Single-residue variants of a minibinder against FMN reductase (NADH) RutF

Target sequence, RutF: MQMMSLEKEAAMETKTAEQRSLDYRNAMARLGAAVNIVTTDGAAGRAGFAATAVCSVSDNPPTLLVCLNRNASAYKVVKANGVICINTLAAHHEVLSTLFGGKTPAEERFAAGSWGVLETGAPVLEDALVSFDCRIREAHDGGTHDILICTVVDMKINAGDEALMYFNRRYRVL

Starting sequence of the 68-residue minibinder: HNFDGLDPKSRAAAQAQAAEEARYRALFREDLAARGLDPGDYSETELEQLFDQFLEEHYPEYESDPFH

All structures and outcomes here are computed predictions, with no laboratory measurement behind them.

Design 1. With A13Y included, the binder is predicted to underperform the parent sequence, which at this stage is the starting sequence. Binder A13 lies in the first helix and rests against target T104. The tyrosine variant cannot be placed on the target with confidence, so there are no new contacts to explain the loss. The swap is not kept.

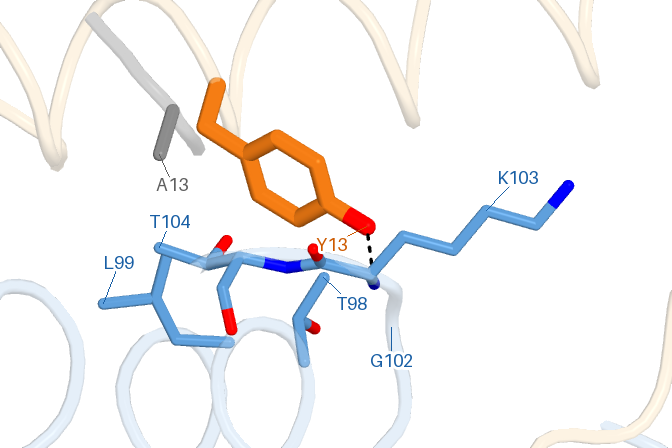
The A13Y swap, with the old side chain in gray, the new one in orange and target T98, L99, G102, K103 and T104 in blue. Dashes in these pictures mark polar contacts in a single prediction; the text counts only contacts that most of the models share.

Design 2. In the S10A variant, the binder's predicted hold on the target is about the same. Binder S10, in the first helix, hydrogen bonds to the backbone of target E108 and A112. Alanine gives up those bonds but sits against target A111 and A112, while binder P66 loses contact with target Y166. A small, close-fitting side chain seems able to stand in for the hydroxyl. The parent sequence keeps serine.

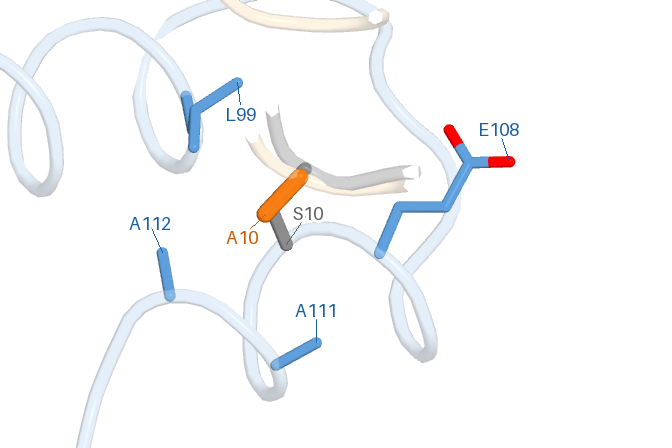
The S10A swap beside target L99, E108, A111 and A112.

Design 3. Modelling S10Q suggests far poorer binding to the target. Glutamine can form hydrogen bonds, but it is much longer than the serine that bonds to the target backbone, and no reliable binding arrangement emerges. The site probably lacks room for it, and the swap is dropped.

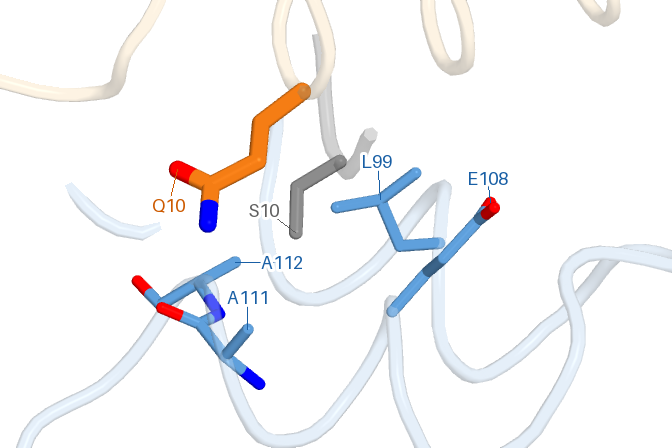
The S10Q swap beside target L99, E108, A111 and A112.

Design 4. As long as S10I is included, the binder is expected to fall short of the parent sequence. Isoleucine puts a branched, nonpolar group where serine meets target A112, and the binder's placement becomes uncertain. Since alanine is tolerated, bulk is a likelier cause than the missing hydroxyl. Serine stays.

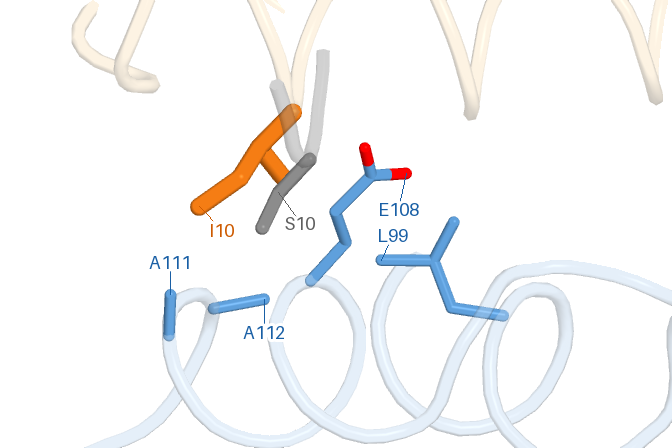
The S10I swap with target L99, E108, A111 and A112.

Design 5. In the F67V variant, the computed hold on the target is far weaker. Binder F67, in the C-terminal loop, nestles among target V35, A50, A51, T52, Y166 and Y171. The valine variant yields no trustworthy complex, plausibly because so short a side chain cannot fill this largely hydrophobic pocket. Phenylalanine is retained.

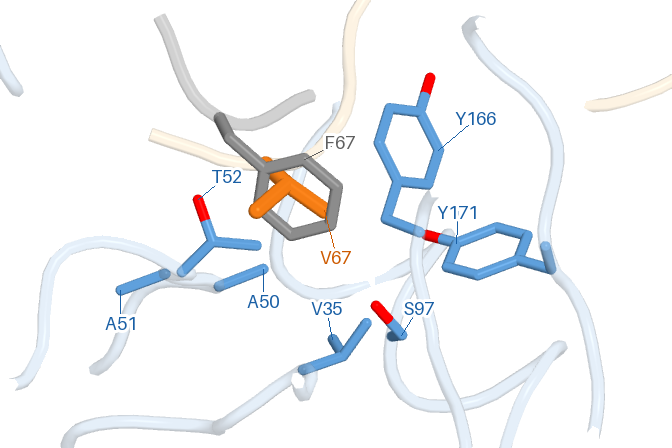
The F67V swap among target V35, A50, A51, T52, Y166 and Y171.

Design 6. Modelling A14L points to poorer binding. Binder A14, in the first helix, lies against target L99. Leucine would be a chemical match for that neighbor, yet the variant has no well-defined position on the target. The space between the two helices may suit only a small group, and the swap is set aside.

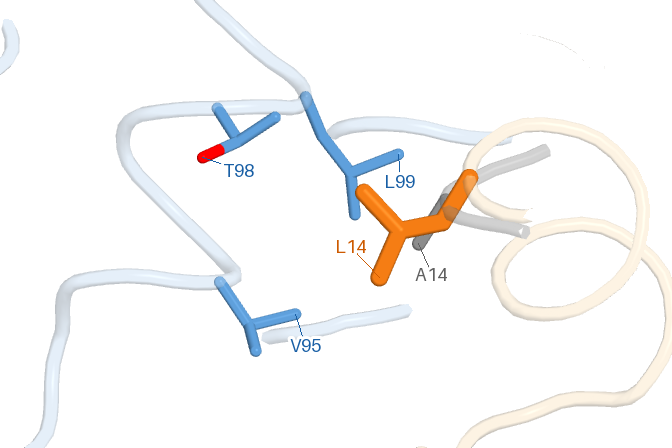
The A14L swap facing target V95, T98 and L99.

Design 7. With D7P in place, the binder is predicted to outbind the parent sequence. Binder residue 7 sits in the loop leading into the first helix and touches target A111 both before and after the swap. No contact is gained, and binder S10 loses its hydrogen bond to the backbone of target A112. Proline may help by stiffening the loop and offering a nonpolar ring to the target alanine. D7P is carried forward.

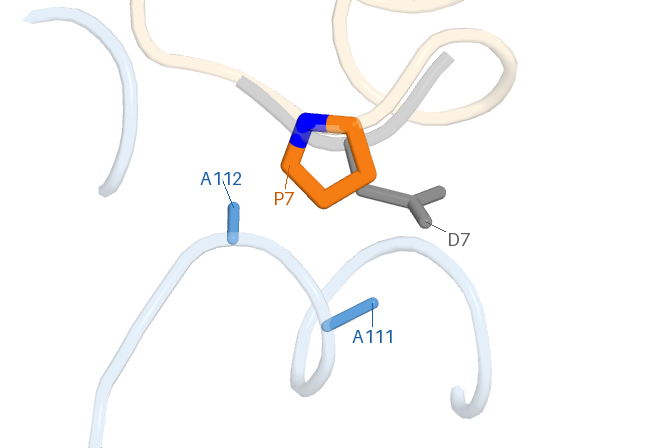
The D7P swap next to target A111 and A112.

Design 8. In the A13Y variant of this new parent sequence, the predicted hold on the target is far stronger. Where alanine reaches only target T104, the tyrosine ring spreads across T104, P105 and E108, probably burying more surface. The sole difference from design 1 is D7P, so the benefit depends on that background, perhaps because proline sets the start of the helix in a position that accommodates the ring. The parent sequence becomes D7P/A13Y.

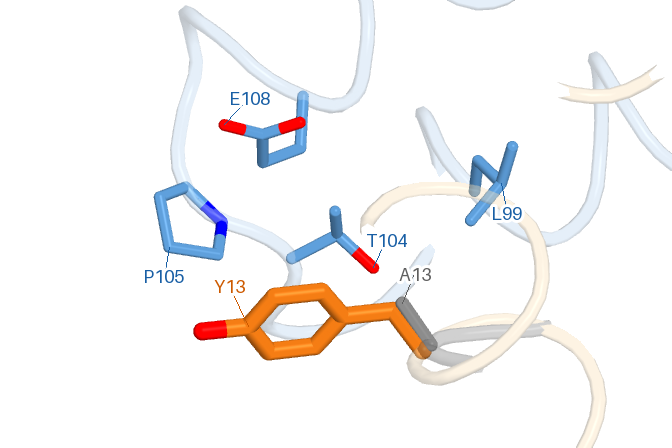
The A13Y swap with target L99, T104, P105 and E108.

Design 9. Modelling A18Y suggests better binding to the target. Binder A18, in the first helix, has no consistent partner, whereas tyrosine hydrogen bonds to target E94 and T98 and leans on T98. Binder Q17 also settles against target T98 while losing its hydrogen bond to target T104, and the backbone of binder H68 gains one to target H145. Tyrosine's reach and terminal hydroxyl appear well suited to this polar patch. The parent sequence becomes D7P/A13Y/A18Y.

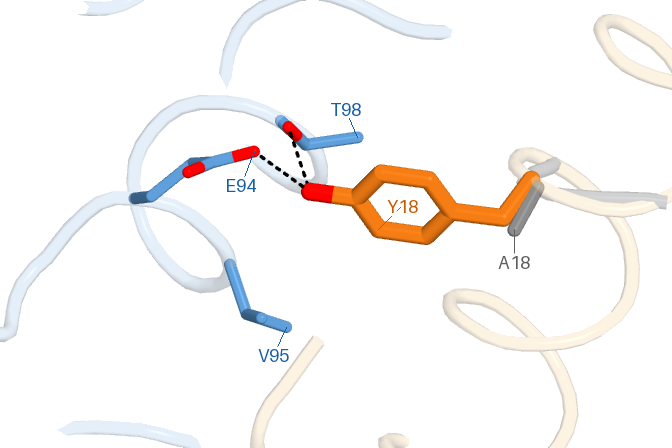
The A18Y swap facing target E94, V95 and T98.

Design 10. As long as S10N is present, the binder is expected to fall far behind the parent sequence. Asparagine keeps the hydrogen bond to the backbone of target E108 and touches target A112, but binder P7 and A14 lose their contacts with target A111 and L99, respectively. New polar links from binder K9, Q17 and E56 to target E108, T104 and R25 do not compensate. The larger side chain probably levers the neighboring nonpolar contacts apart, and it is not adopted.

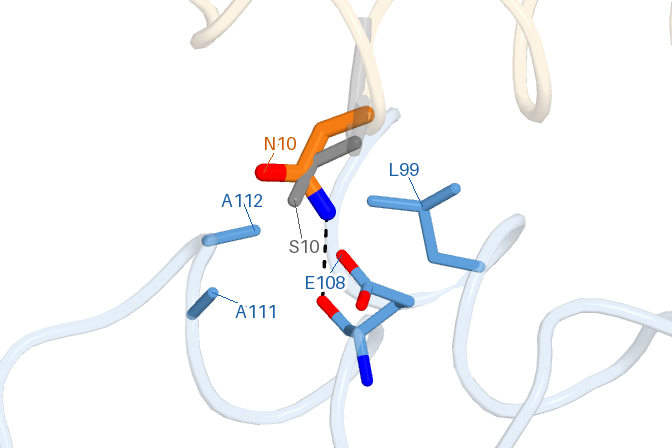
The S10N swap beside target L99, E108, A111 and A112.

Design 11. In the S10K variant, the modelled hold on the target is far weaker. Lysine could in principle pair with target E108, whose backbone the serine engages, but no dependable complex is obtained. Together with glutamine, isoleucine and asparagine, this points to a size limit at binder position 10. Serine again stays.

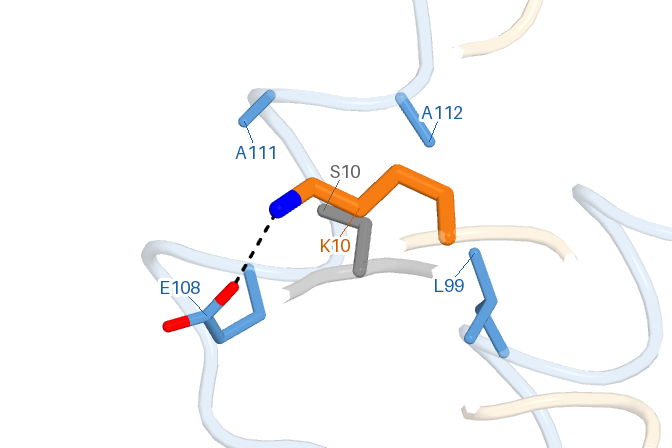
The S10K swap with target L99, E108, A111 and A112.

Design 12. Modelling Q49D suggests essentially unchanged binding. Binder Q49, in the second helix, contacts target N26; aspartate preserves that contact and adds salt bridges to target R30 and R169. However, binder T45 loses its hydrogen bond and packing with target R30, and binder H68 loses its backbone bond to target H145. The gains and losses may cancel, and the parent sequence keeps glutamine.

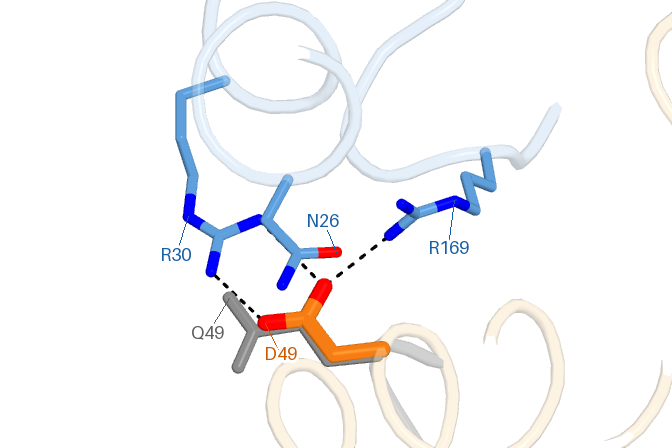
The Q49D swap near target N26, R30 and R169.

Design 13. With H68Y included, the binder is predicted to underperform the parent sequence. H68, the binder's last residue, hydrogen bonds through its backbone to target N69 and H145. Tyrosine keeps only the bond to N69 and lies against target R25. Binder D65 gains a salt bridge to target R169, while binder P66 leaves target Y166. The larger ring may rearrange the tail unfavorably, although designs 2 and 12 each lose one of these contacts at no evident cost. The swap is dropped.

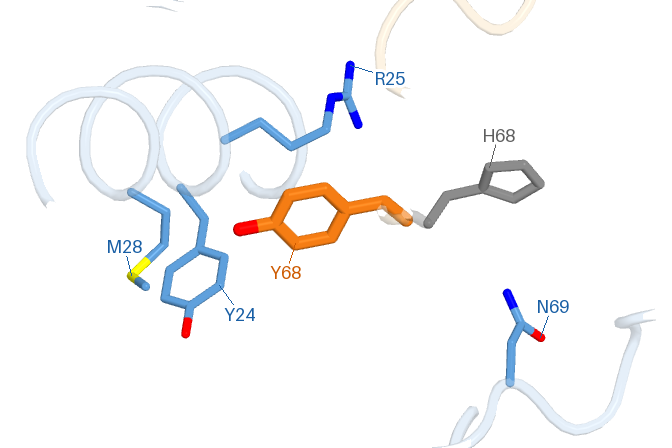
The H68Y swap near target Y24, R25, M28 and N69.

Design 14. In the Y13Q variant, the binder's computed hold on the target is weaker. Glutamine still reaches target T104 and E108 from the first helix, but it misses target P105. Aromatic rings stack well on proline, so this contact is likely part of what tyrosine contributes. Binder Y13 is retained.

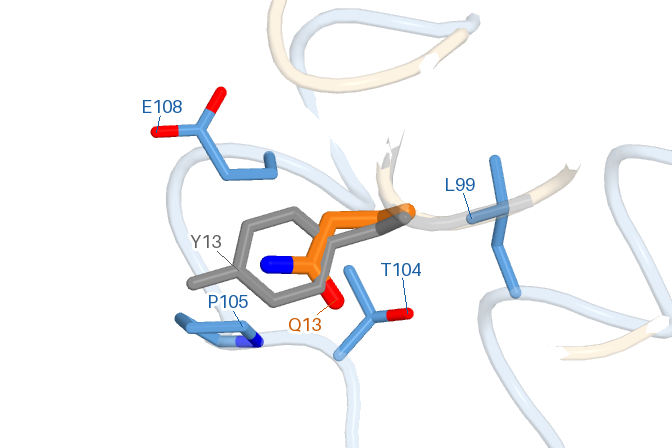
The Y13Q swap with target L99, T104, P105 and E108.

Design 15. Modelling F67I indicates poorer binding to the target. Isoleucine stays in the pocket, touching target V35, A51, T52 and Y166, but it no longer reaches A50 or Y171. Binder P66 now contacts target Y171 and binder D65 hydrogen bonds to target Y166, without making up the difference. As with valine, a smaller aliphatic group seems to fill the site less well than the ring. Phenylalanine stays.

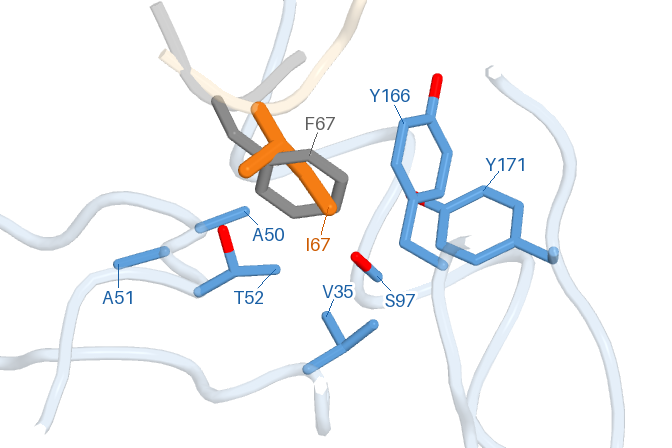
The F67I swap among target V35, A50, A51, T52, Y166 and Y171.

Design 16. With H68Q in place, the binder is expected to track the parent sequence closely. Glutamine at the C-terminus preserves both hydrogen bonds to target N69 and H145. These come from the binder's backbone, which probably explains why histidine itself is dispensable. With no clear gain, the swap is not carried forward.

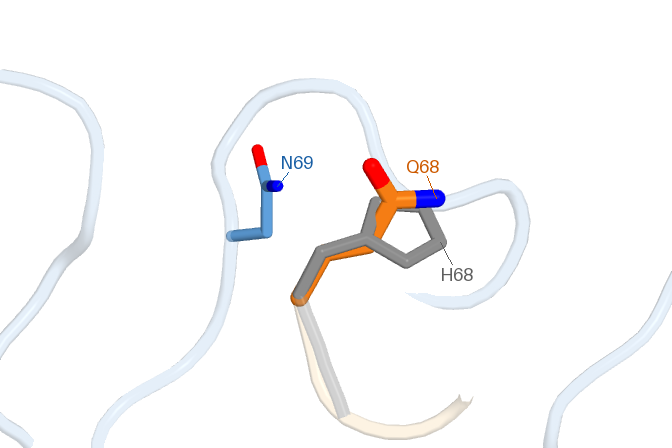
The H68Q swap next to target N69.

Design 17. In the P7Q variant, the predicted hold on the target is weaker. Proline sits against target A111, whereas glutamine only grazes it, and a salt bridge gained between binder E56 and target R25 does not offset the change. Since neutral glutamine, like aspartate, trails proline, the advantage likely lies in the ring's rigidity and fit more than in the removal of charge. Proline is kept.

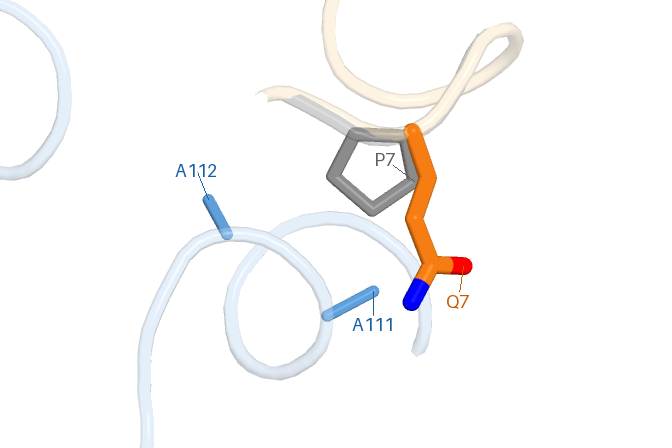
The P7Q swap next to target A111 and A112.

Design 18. Modelling Y18H suggests poorer binding to the target. Histidine loses the hydrogen bonds to target E94 and T98 and finds no lasting contact in their place. Binder Q17 trades its packing against target T98 for a hydrogen bond to target T104, and binder E56 pairs with target R25. Histidine, like alanine, is probably too short to span the gap from the first helix. Tyrosine remains.

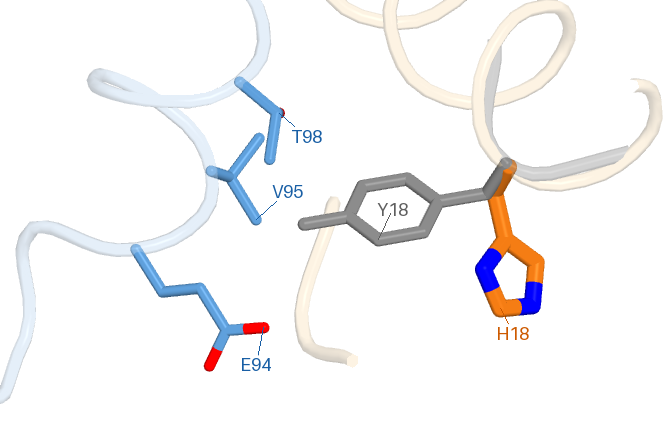
The Y18H swap facing target E94, V95 and T98.

The best of the series is design 9, D7P/A13Y/A18Y, which has a confidently modelled interface and is predicted to bind far better than the starting sequence.

Final sequence: HNFDGLPPKSRAYAQAQYAEEARYRALFREDLAARGLDPGDYSETELEQLFDQFLEEHYPEYESDPFH

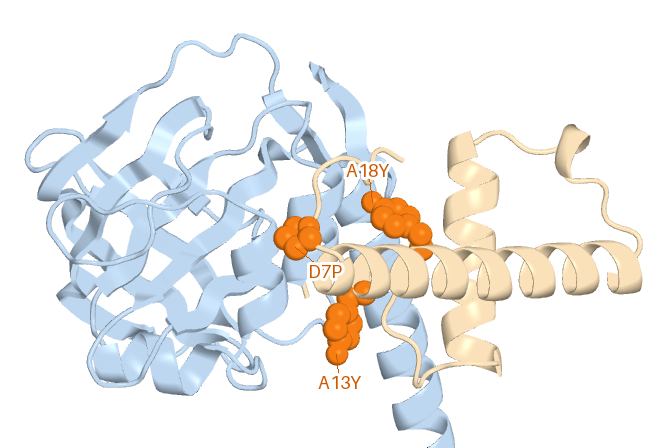
The whole final complex, with the target in pale blue, the binder in pale orange and the D7P/A13Y/A18Y side chains as orange spheres.

In and just before the binder's first helix, the predictions favor small residues at the closest approach to the target and tyrosines where more reach is needed. Binder position 10 suits serine or alanine near target E108 and A112, and position 14 suits alanine against target L99. Proline is preferred at binder position 7, against target A111. With that proline present, tyrosine at position 13 gives the largest predicted gain by covering target T104, P105 and E108. Tyrosine at position 18 adds hydrogen bonds to target E94 and T98.

In the binder's tail, the predictions favor phenylalanine at position 67 for the pocket around target V35, Y166 and Y171, while position 68 accepts histidine or glutamine. In the second helix, binder E44, E48 and D52 pair with the basic patch of target R25, R169, R170 and R172, although no swap tests them and a further acid at position 49 brings no clear benefit. The predictions disfavor side chains larger than serine at binder position 10, leucine at 14, smaller aliphatic groups at 67, tyrosine at 68, aspartate or glutamine at 7, and shorter replacements for the final design's Y13 and Y18.